User: The target is an RNA polymerase sigma-70 region 2 domain-containing protein from Bacillota, possibly just one domain of it.

Target sequence: MKHSVLSLEEYFIRTGFYDLLPLATEIAENLRFSQEEMSEAVCKVYDKFYRYPPTRNRTAWFGLVFKEKLFEARGDLLSLQSQK

Starting minibinder, 94 residues: SNLTVAEEAEILKRLVRIFRRKGKISGTMANMLINVLYDAEANPDDPETKGALLFITNYFIQLYELAEADGKADEEDRAVLAELRALRADVRAR

Predicted complex (target, then binder):
Amino acid sequence: MKHSVLSLEEYFIRTGFYDLLPLATEIAENLRFSQEEMSEAVCKVYDKFYRYPPTRNRTAWFGLVFKEKLFEARGDLLSLQSQK
Amino acid sequence: SNLTVAEEAEILKRLVRIFRRKGKISGTMANMLINVLYDAEANPDDPETKGALLFITNYFIQLYELAEADGKADEEDRAVLAELRALRADVRAR
């Protein structure tokens, strides 16, 4: 079982995307990602937001980037699992 | 072969509306995807537009691939998936 320092909600609150948690949950559930992958993904979204904030619609930007980061998080977590 | 951004977006908007009507995505999700597609149409030469079209196309491909893996894809679903894969190739070639 992977440990998270914070709950999923706390990650979304701290990154400033709590208002988008329902949308993020639908994307992740429909594509069969875990809450652990969601937590990692929203942190990656925040890093991109901090460095390269959206030039247009925040909600659409989030949807695009969050999906991308879900796959990155899965790759990272699968890599760690394959080491065991 | 070569479709315009507007033609690609229209195909995807129709699919979004079908999924919304069938209850396969929420109204909130459908509105977000439609807004992304309107933005793509308004900004056809923006580098973000190609990425946005690929995101939405891949999102639908992945939903159909999951249905196929579950044994729930019928002949029509497989035909739509084939068309989505062709659409993805057209967007990538841009």

Where is the site?

Model: It spans a largely hydrophobic helical surface, including target L23, I27, L31, A60 and L64, bordered by E26, N30, R32 and K67, and the target loop from P53 to N57. All structures and binding effects here are a model's predictions, plausible but unmeasured.

User: Each round edits the best design so far, beginning with N43H. Binder loop residue N43 grazes target R56. How is binding affected?

Model: Very negatively, the prediction says. The variant has no reliable pose, so contacts cannot explain the drop. N43 stays.

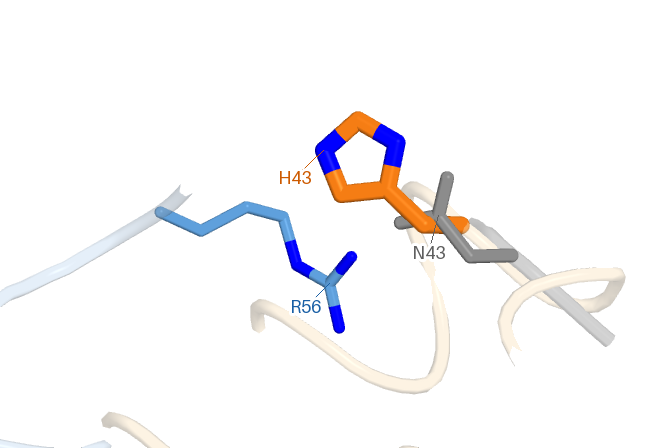
N43H overlaid on the earlier pose near target R56, with the old side chain gray, the new one orange and target residues blue. Throughout, dashed lines are the polar contacts of just the one model drawn; the description keeps to bonds found in a majority of the models.

User: T28, in binder helix 2, makes no consistent target contact. Is binding enhanced by T28W?

Model: No, predicted binding is greatly diminished, and the binder's placement becomes uncertain. Tryptophan may be too bulky beside the interface. T28 stays.

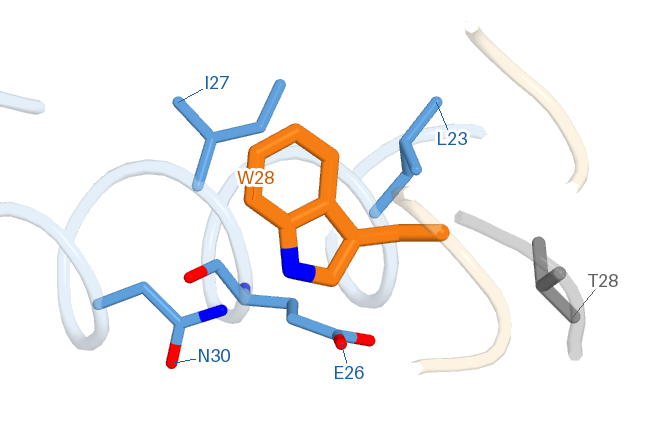
T28W overlaid on the earlier pose, with target L23, E26, I27 and N30.

User: M32, in binder helix 2, rests against target L23. M32T: keep or toss, binding-wise?

Model: Keep; predicted binding improves greatly. Threonine only brushes target L23 and T59, which hardly explains the gain. Perhaps the shorter side chain lets the rest of the binder seat better.

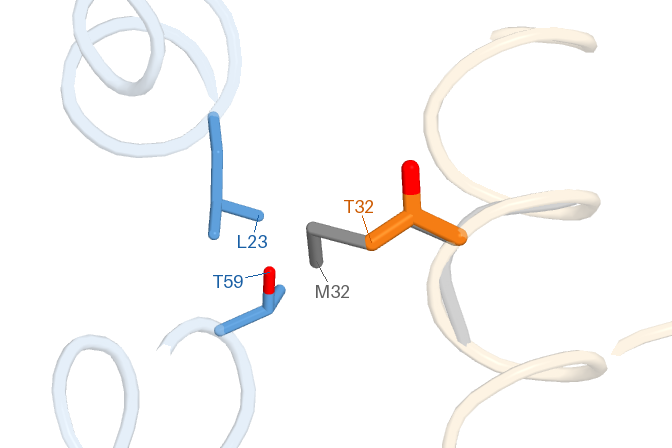
M32T with target L23 and T59, the earlier binder overlaid on the variant's pose.

User: F55, in binder helix 3, lies against target I27, G63 and L64. Does F55S weaken or strengthen the association?

Model: It weakens it sharply in the model. Serine touches target L64 and hydrogen-bonds to its backbone but loses I27 and G63, while binder E48 loses target P54. A small polar group probably leaves this hydrophobic patch poorly covered. F55 stays.

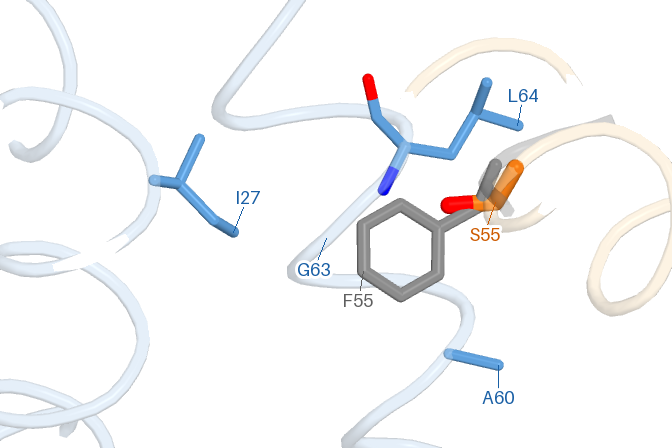
F55S with target I27, A60, G63 and L64.

User: V36, in binder helix 2, sits on target A60. How is binding affected by V36Y?

Model: Negatively, by a wide predicted margin. Tyrosine meets target T59 instead of A60, suggesting that the ring cannot fit where valine sits. V36 stays.

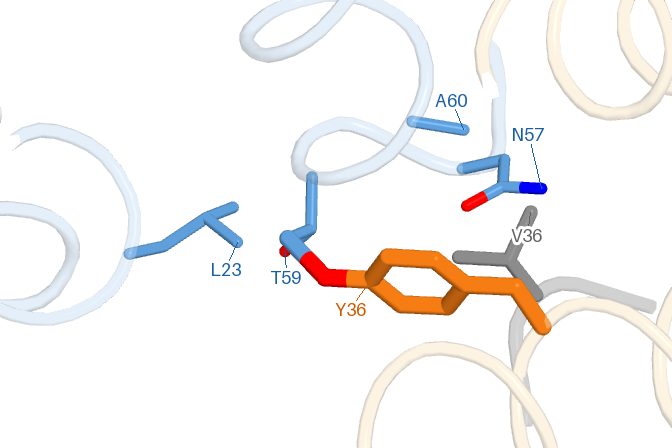
V36Y with target L23, N57, T59 and A60.

User: N58, in binder helix 3, just reaches target K67. Does N58D enhance binding?

Model: Yes, predicted binding is enhanced, and the edit carries forward. Aspartate forms a salt bridge with target K67, which now lies against binder F55 instead of Q62. The likely benefit is a complementary charge with almost no change in size.

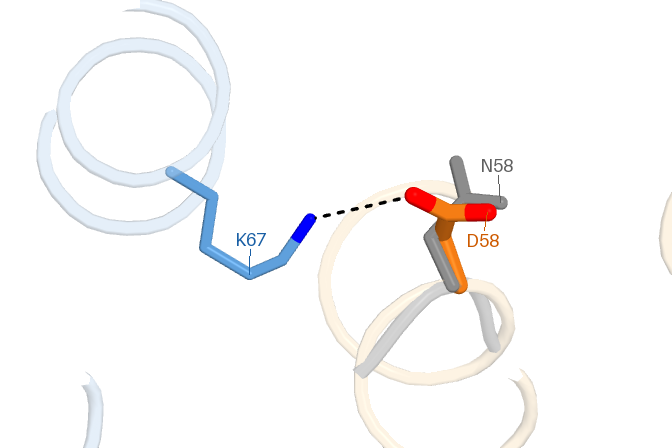
N58D with target K67.

User: Y59, in binder helix 3, contacts target I27, L31 and K67 and hydrogen-bonds to N30. Y59W: keep or toss?

Model: Toss; modelled binding worsens greatly. Tryptophan touches target N30, L31 and K67 but loses I27 and the hydrogen bond, and binder L63 loses target L31. Tyrosine's shape and hydroxyl may both matter.

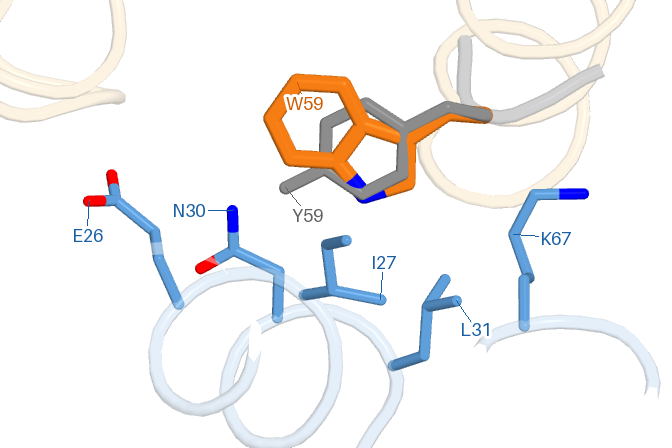
Y59W with target E26, I27, N30, L31 and K67.

User: Binder F55 now touches target I27, G63, L64 and K67. Does F55W weaken or strengthen the association?

Model: Neither, in the prediction, so F55 stays. Tryptophan loses target K67, retains the other three and hydrogen-bonds to the backbone of A60. Binder T32 settles against target L23, while binder Q62 loses target L31. Either aromatic side chain seems to cover the patch adequately.

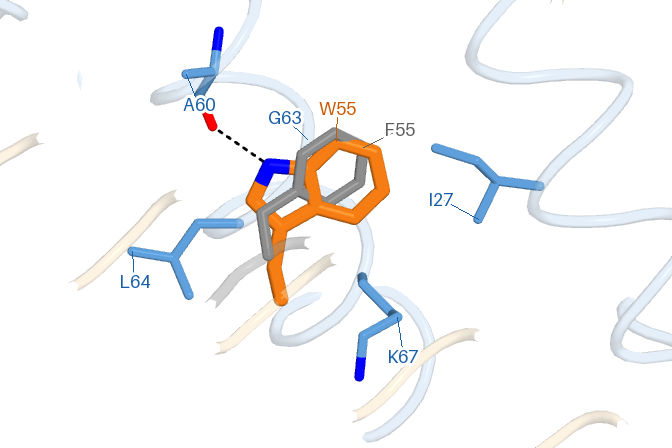
F55W with target I27, A60, G63, L64 and K67.

User: E48, in binder helix 3, lies along target P54, T55 and R56, hydrogen-bonding to the T55 side chain and the backbone of T55, R56 and N57. How is binding affected by E48T?

Model: It isn't, really, according to the model, so E48 stays. Threonine touches and hydrogen-bonds to target R56, while binder T49 loses its bond to that arginine. Glutamate's network appears replaceable by a compact polar contact.

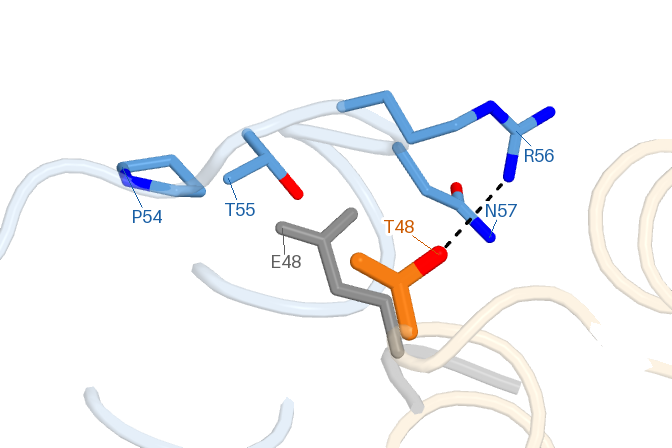
E48T with target P54, T55, R56 and N57.

User: Q62, in binder helix 3, leans on target L31 and F71. Is binding enhanced by Q62E?

Model: No, predicted binding is essentially unaltered. Glutamate retains both contacts and adds packing and a salt bridge with target K67, but binder D58 loses its own bridge. Trading partners for one lysine probably gains nothing. Q62 stays.

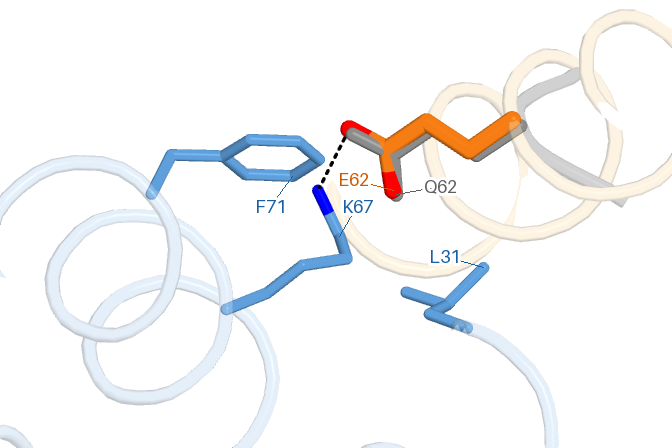
Q62E with target L31, K67 and F71.

User: Binder E48 still holds the target loop from P54 to N57. E48H: keep or toss?

Model: Toss; binding is expected to worsen greatly. The binder adopts a different pose, with histidine against target R32. A rigid ring may fit poorly against the loop.

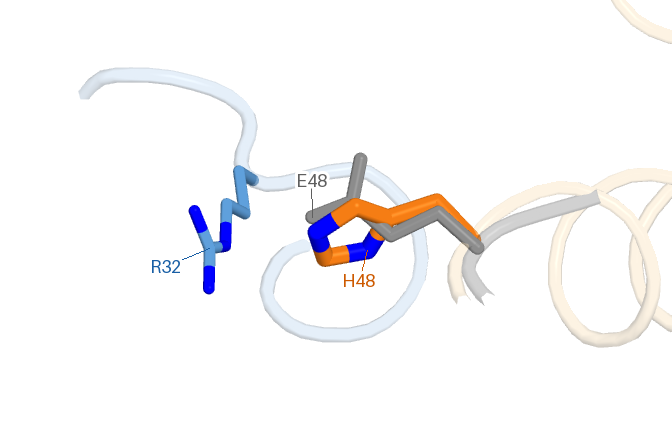
E48H with target R32, the earlier binder overlaid on the variant's pose.

User: Binder V36 rests on target A60. Does V36I weaken or strengthen the association?

Model: It strengthens it in the model, and the edit carries forward. Isoleucine retains target A60 and also reaches T59. One extra carbon probably fills spare room while preserving the branched shape that tyrosine lacks.

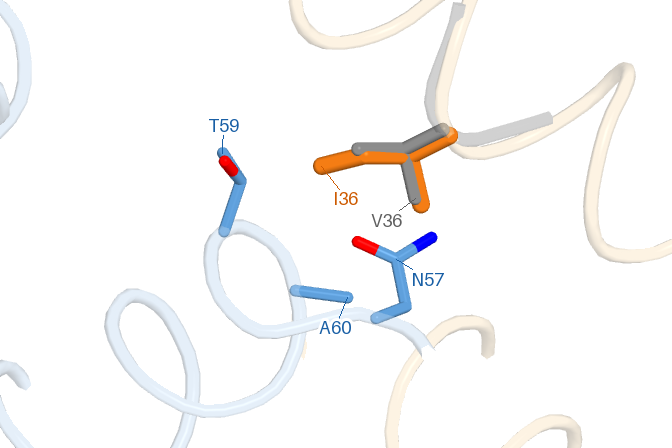
V36I with target N57, T59 and A60.

User: Binder Y59 lies against target I27, L31 and K67, with a hydrogen bond to N30. How is binding affected by Y59D?

Model: Very negatively, by prediction, and no dependable pose emerges. Aspartate presumably removes the ring's packing and puts a charge beside hydrophobic residues. Y59 stays.

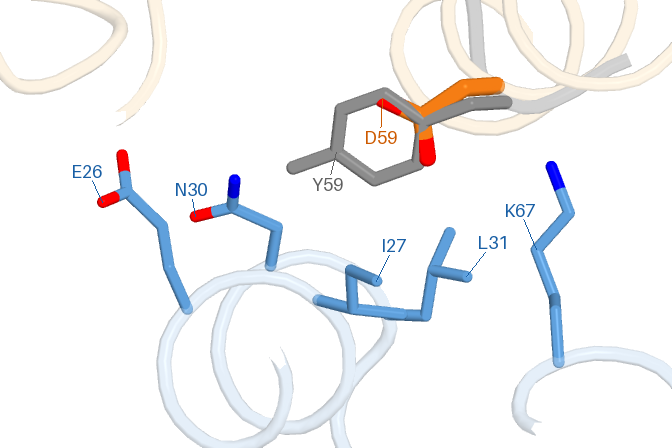
Y59D with target E26, I27, N30, L31 and K67.

User: L66, in binder helix 3, contacts target L31 and R32. Does L66A enhance binding?

Model: No, computed binding is much diminished. Alanine makes no lasting target contact, probably because it is too short to span the gap. L66 stays.

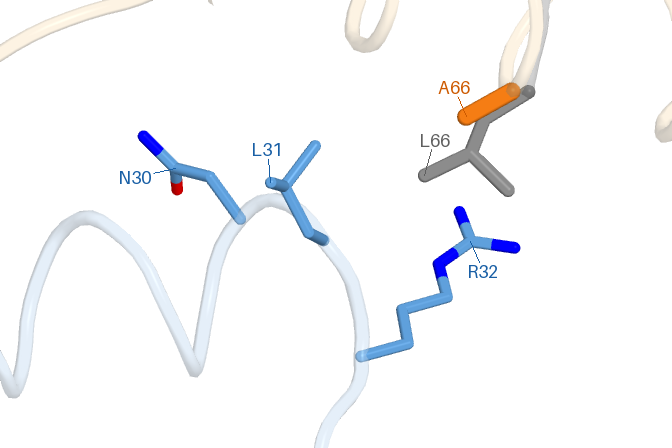
L66A with target N30, L31 and R32.

User: K24, in a binder loop, skims target N30. K24R: keep or toss?

Model: Either; predicted binding is about the same, so K24 stays. Arginine also only skims target N30, suggesting that this peripheral position accepts either positive side chain.

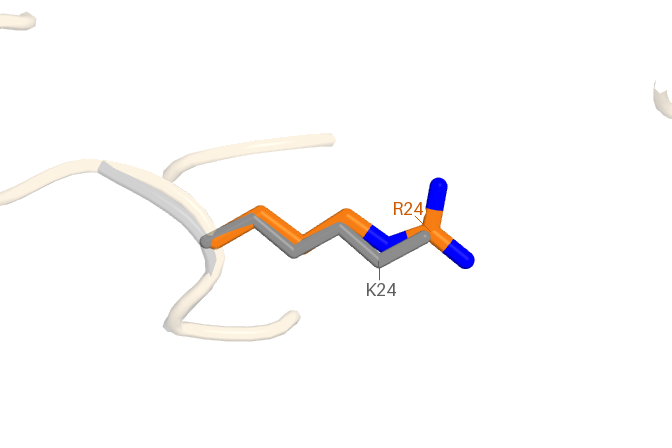
K24R, with no target residue near enough to draw.

User: Binder E48 touches target P54 and T55 and retains its hydrogen bonds along that loop. Does E48Y weaken or strengthen the association?

Model: It is predicted to weaken it greatly. Tyrosine lies against target P54, T55 and R56 but hydrogen-bonds only to the T55 backbone, and binder T49 loses its bond to target R56. Since threonine gives up much of the network harmlessly, ring bulk is the likelier problem. E48 stays.

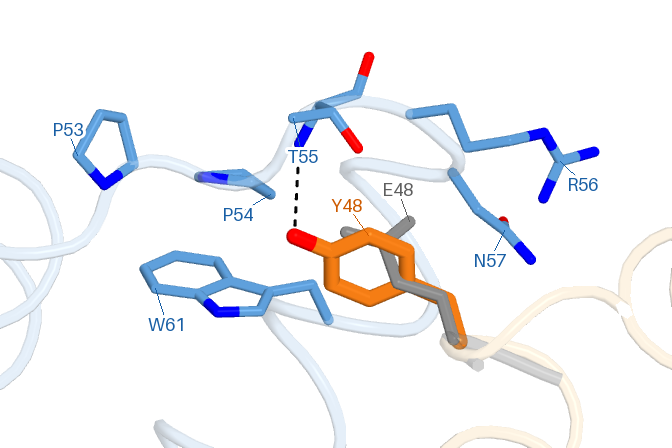
E48Y with target P53, P54, T55, R56, N57 and W61.

User: G51, in binder helix 3, makes only glancing contact with target L64. How is binding affected by G51R?

Model: Negatively, with a large predicted loss. Arginine rests on target L64 and forms a salt bridge with E68, but also nears the positive target K48, and binder E48 loses target P54. Repulsion and crowding may outweigh the new bridge. G51 stays.

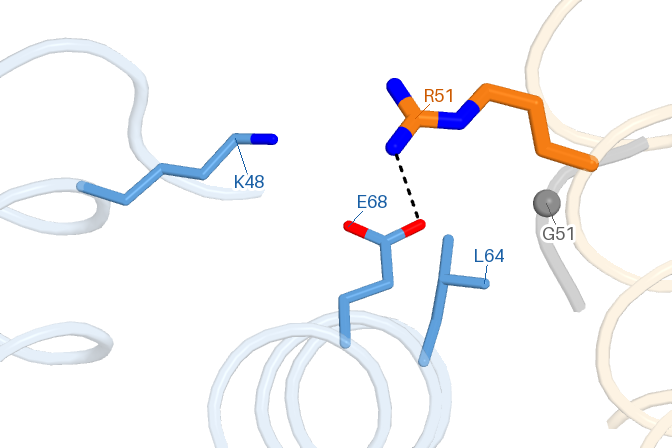
G51R with target K48, L64 and E68.

User: D39, in binder helix 2, forms a salt bridge with target R56 and a hydrogen bond with N57. Is binding enhanced by D39L?

Model: No, predicted binding is severely diminished, and the pose is uncertain. Leucine's side chain can make neither polar interaction, which likely removes an anchor on the target loop. D39 stays.

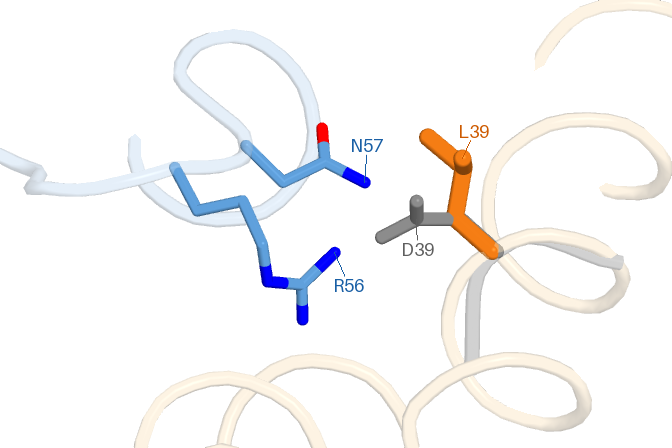
D39L overlaid on the earlier pose, with target R56 and N57.

User: Which design ranks best overall?

Model: The one carrying M32T+V36I+N58D. It is predicted to bind far better than the start, with a confidently modelled interface.

Its sequence: SNLTVAEEAEILKRLVRIFRRKGKISGTMANTLINILYDAEANPDDPETKGALLFITDYFIQLYELAEADGKADEEDRAVLAELRALRADVRAR

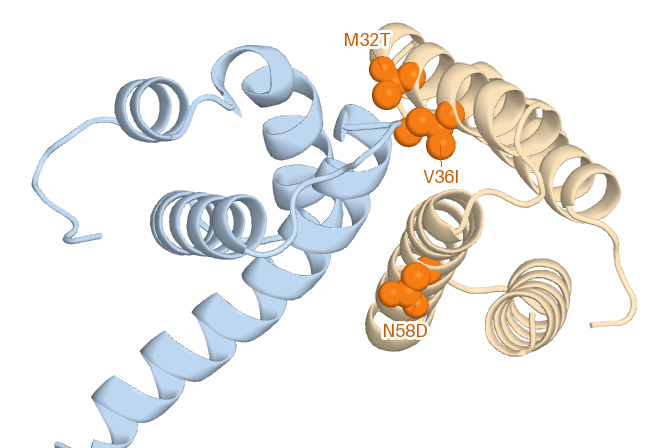
The whole final complex, target pale blue and binder pale orange, with the M32T+V36I+N58D side chains as orange spheres.

User: What does this target want from a binder?

Model: The predictions favor well-fitted hydrophobic cover for the target's helices. On the binder, that means phenylalanine or tryptophan at 55, tyrosine at 59, leucine's reach at 66 and isoleucine at 36, with threonine preferred over methionine at 32.

Around that core, they favor polar partners, especially acids facing the target's positive residues. Binder D39 pairs with target R56, and binder D58 with target K67, where a second acid at binder position 62 adds no clear benefit. Binder position 48 suits glutamate or threonine against the target loop. Binder S26, M29, D46, T49, L63 and D70 also make contacts, though no edit tests them.

They disfavor tyrosine at binder position 36, rings at 48, tryptophan at 28 or 59, histidine at 43 and arginine at 51, along with small side chains at 55, 59 or 66 and a hydrophobic replacement for the acid at 39.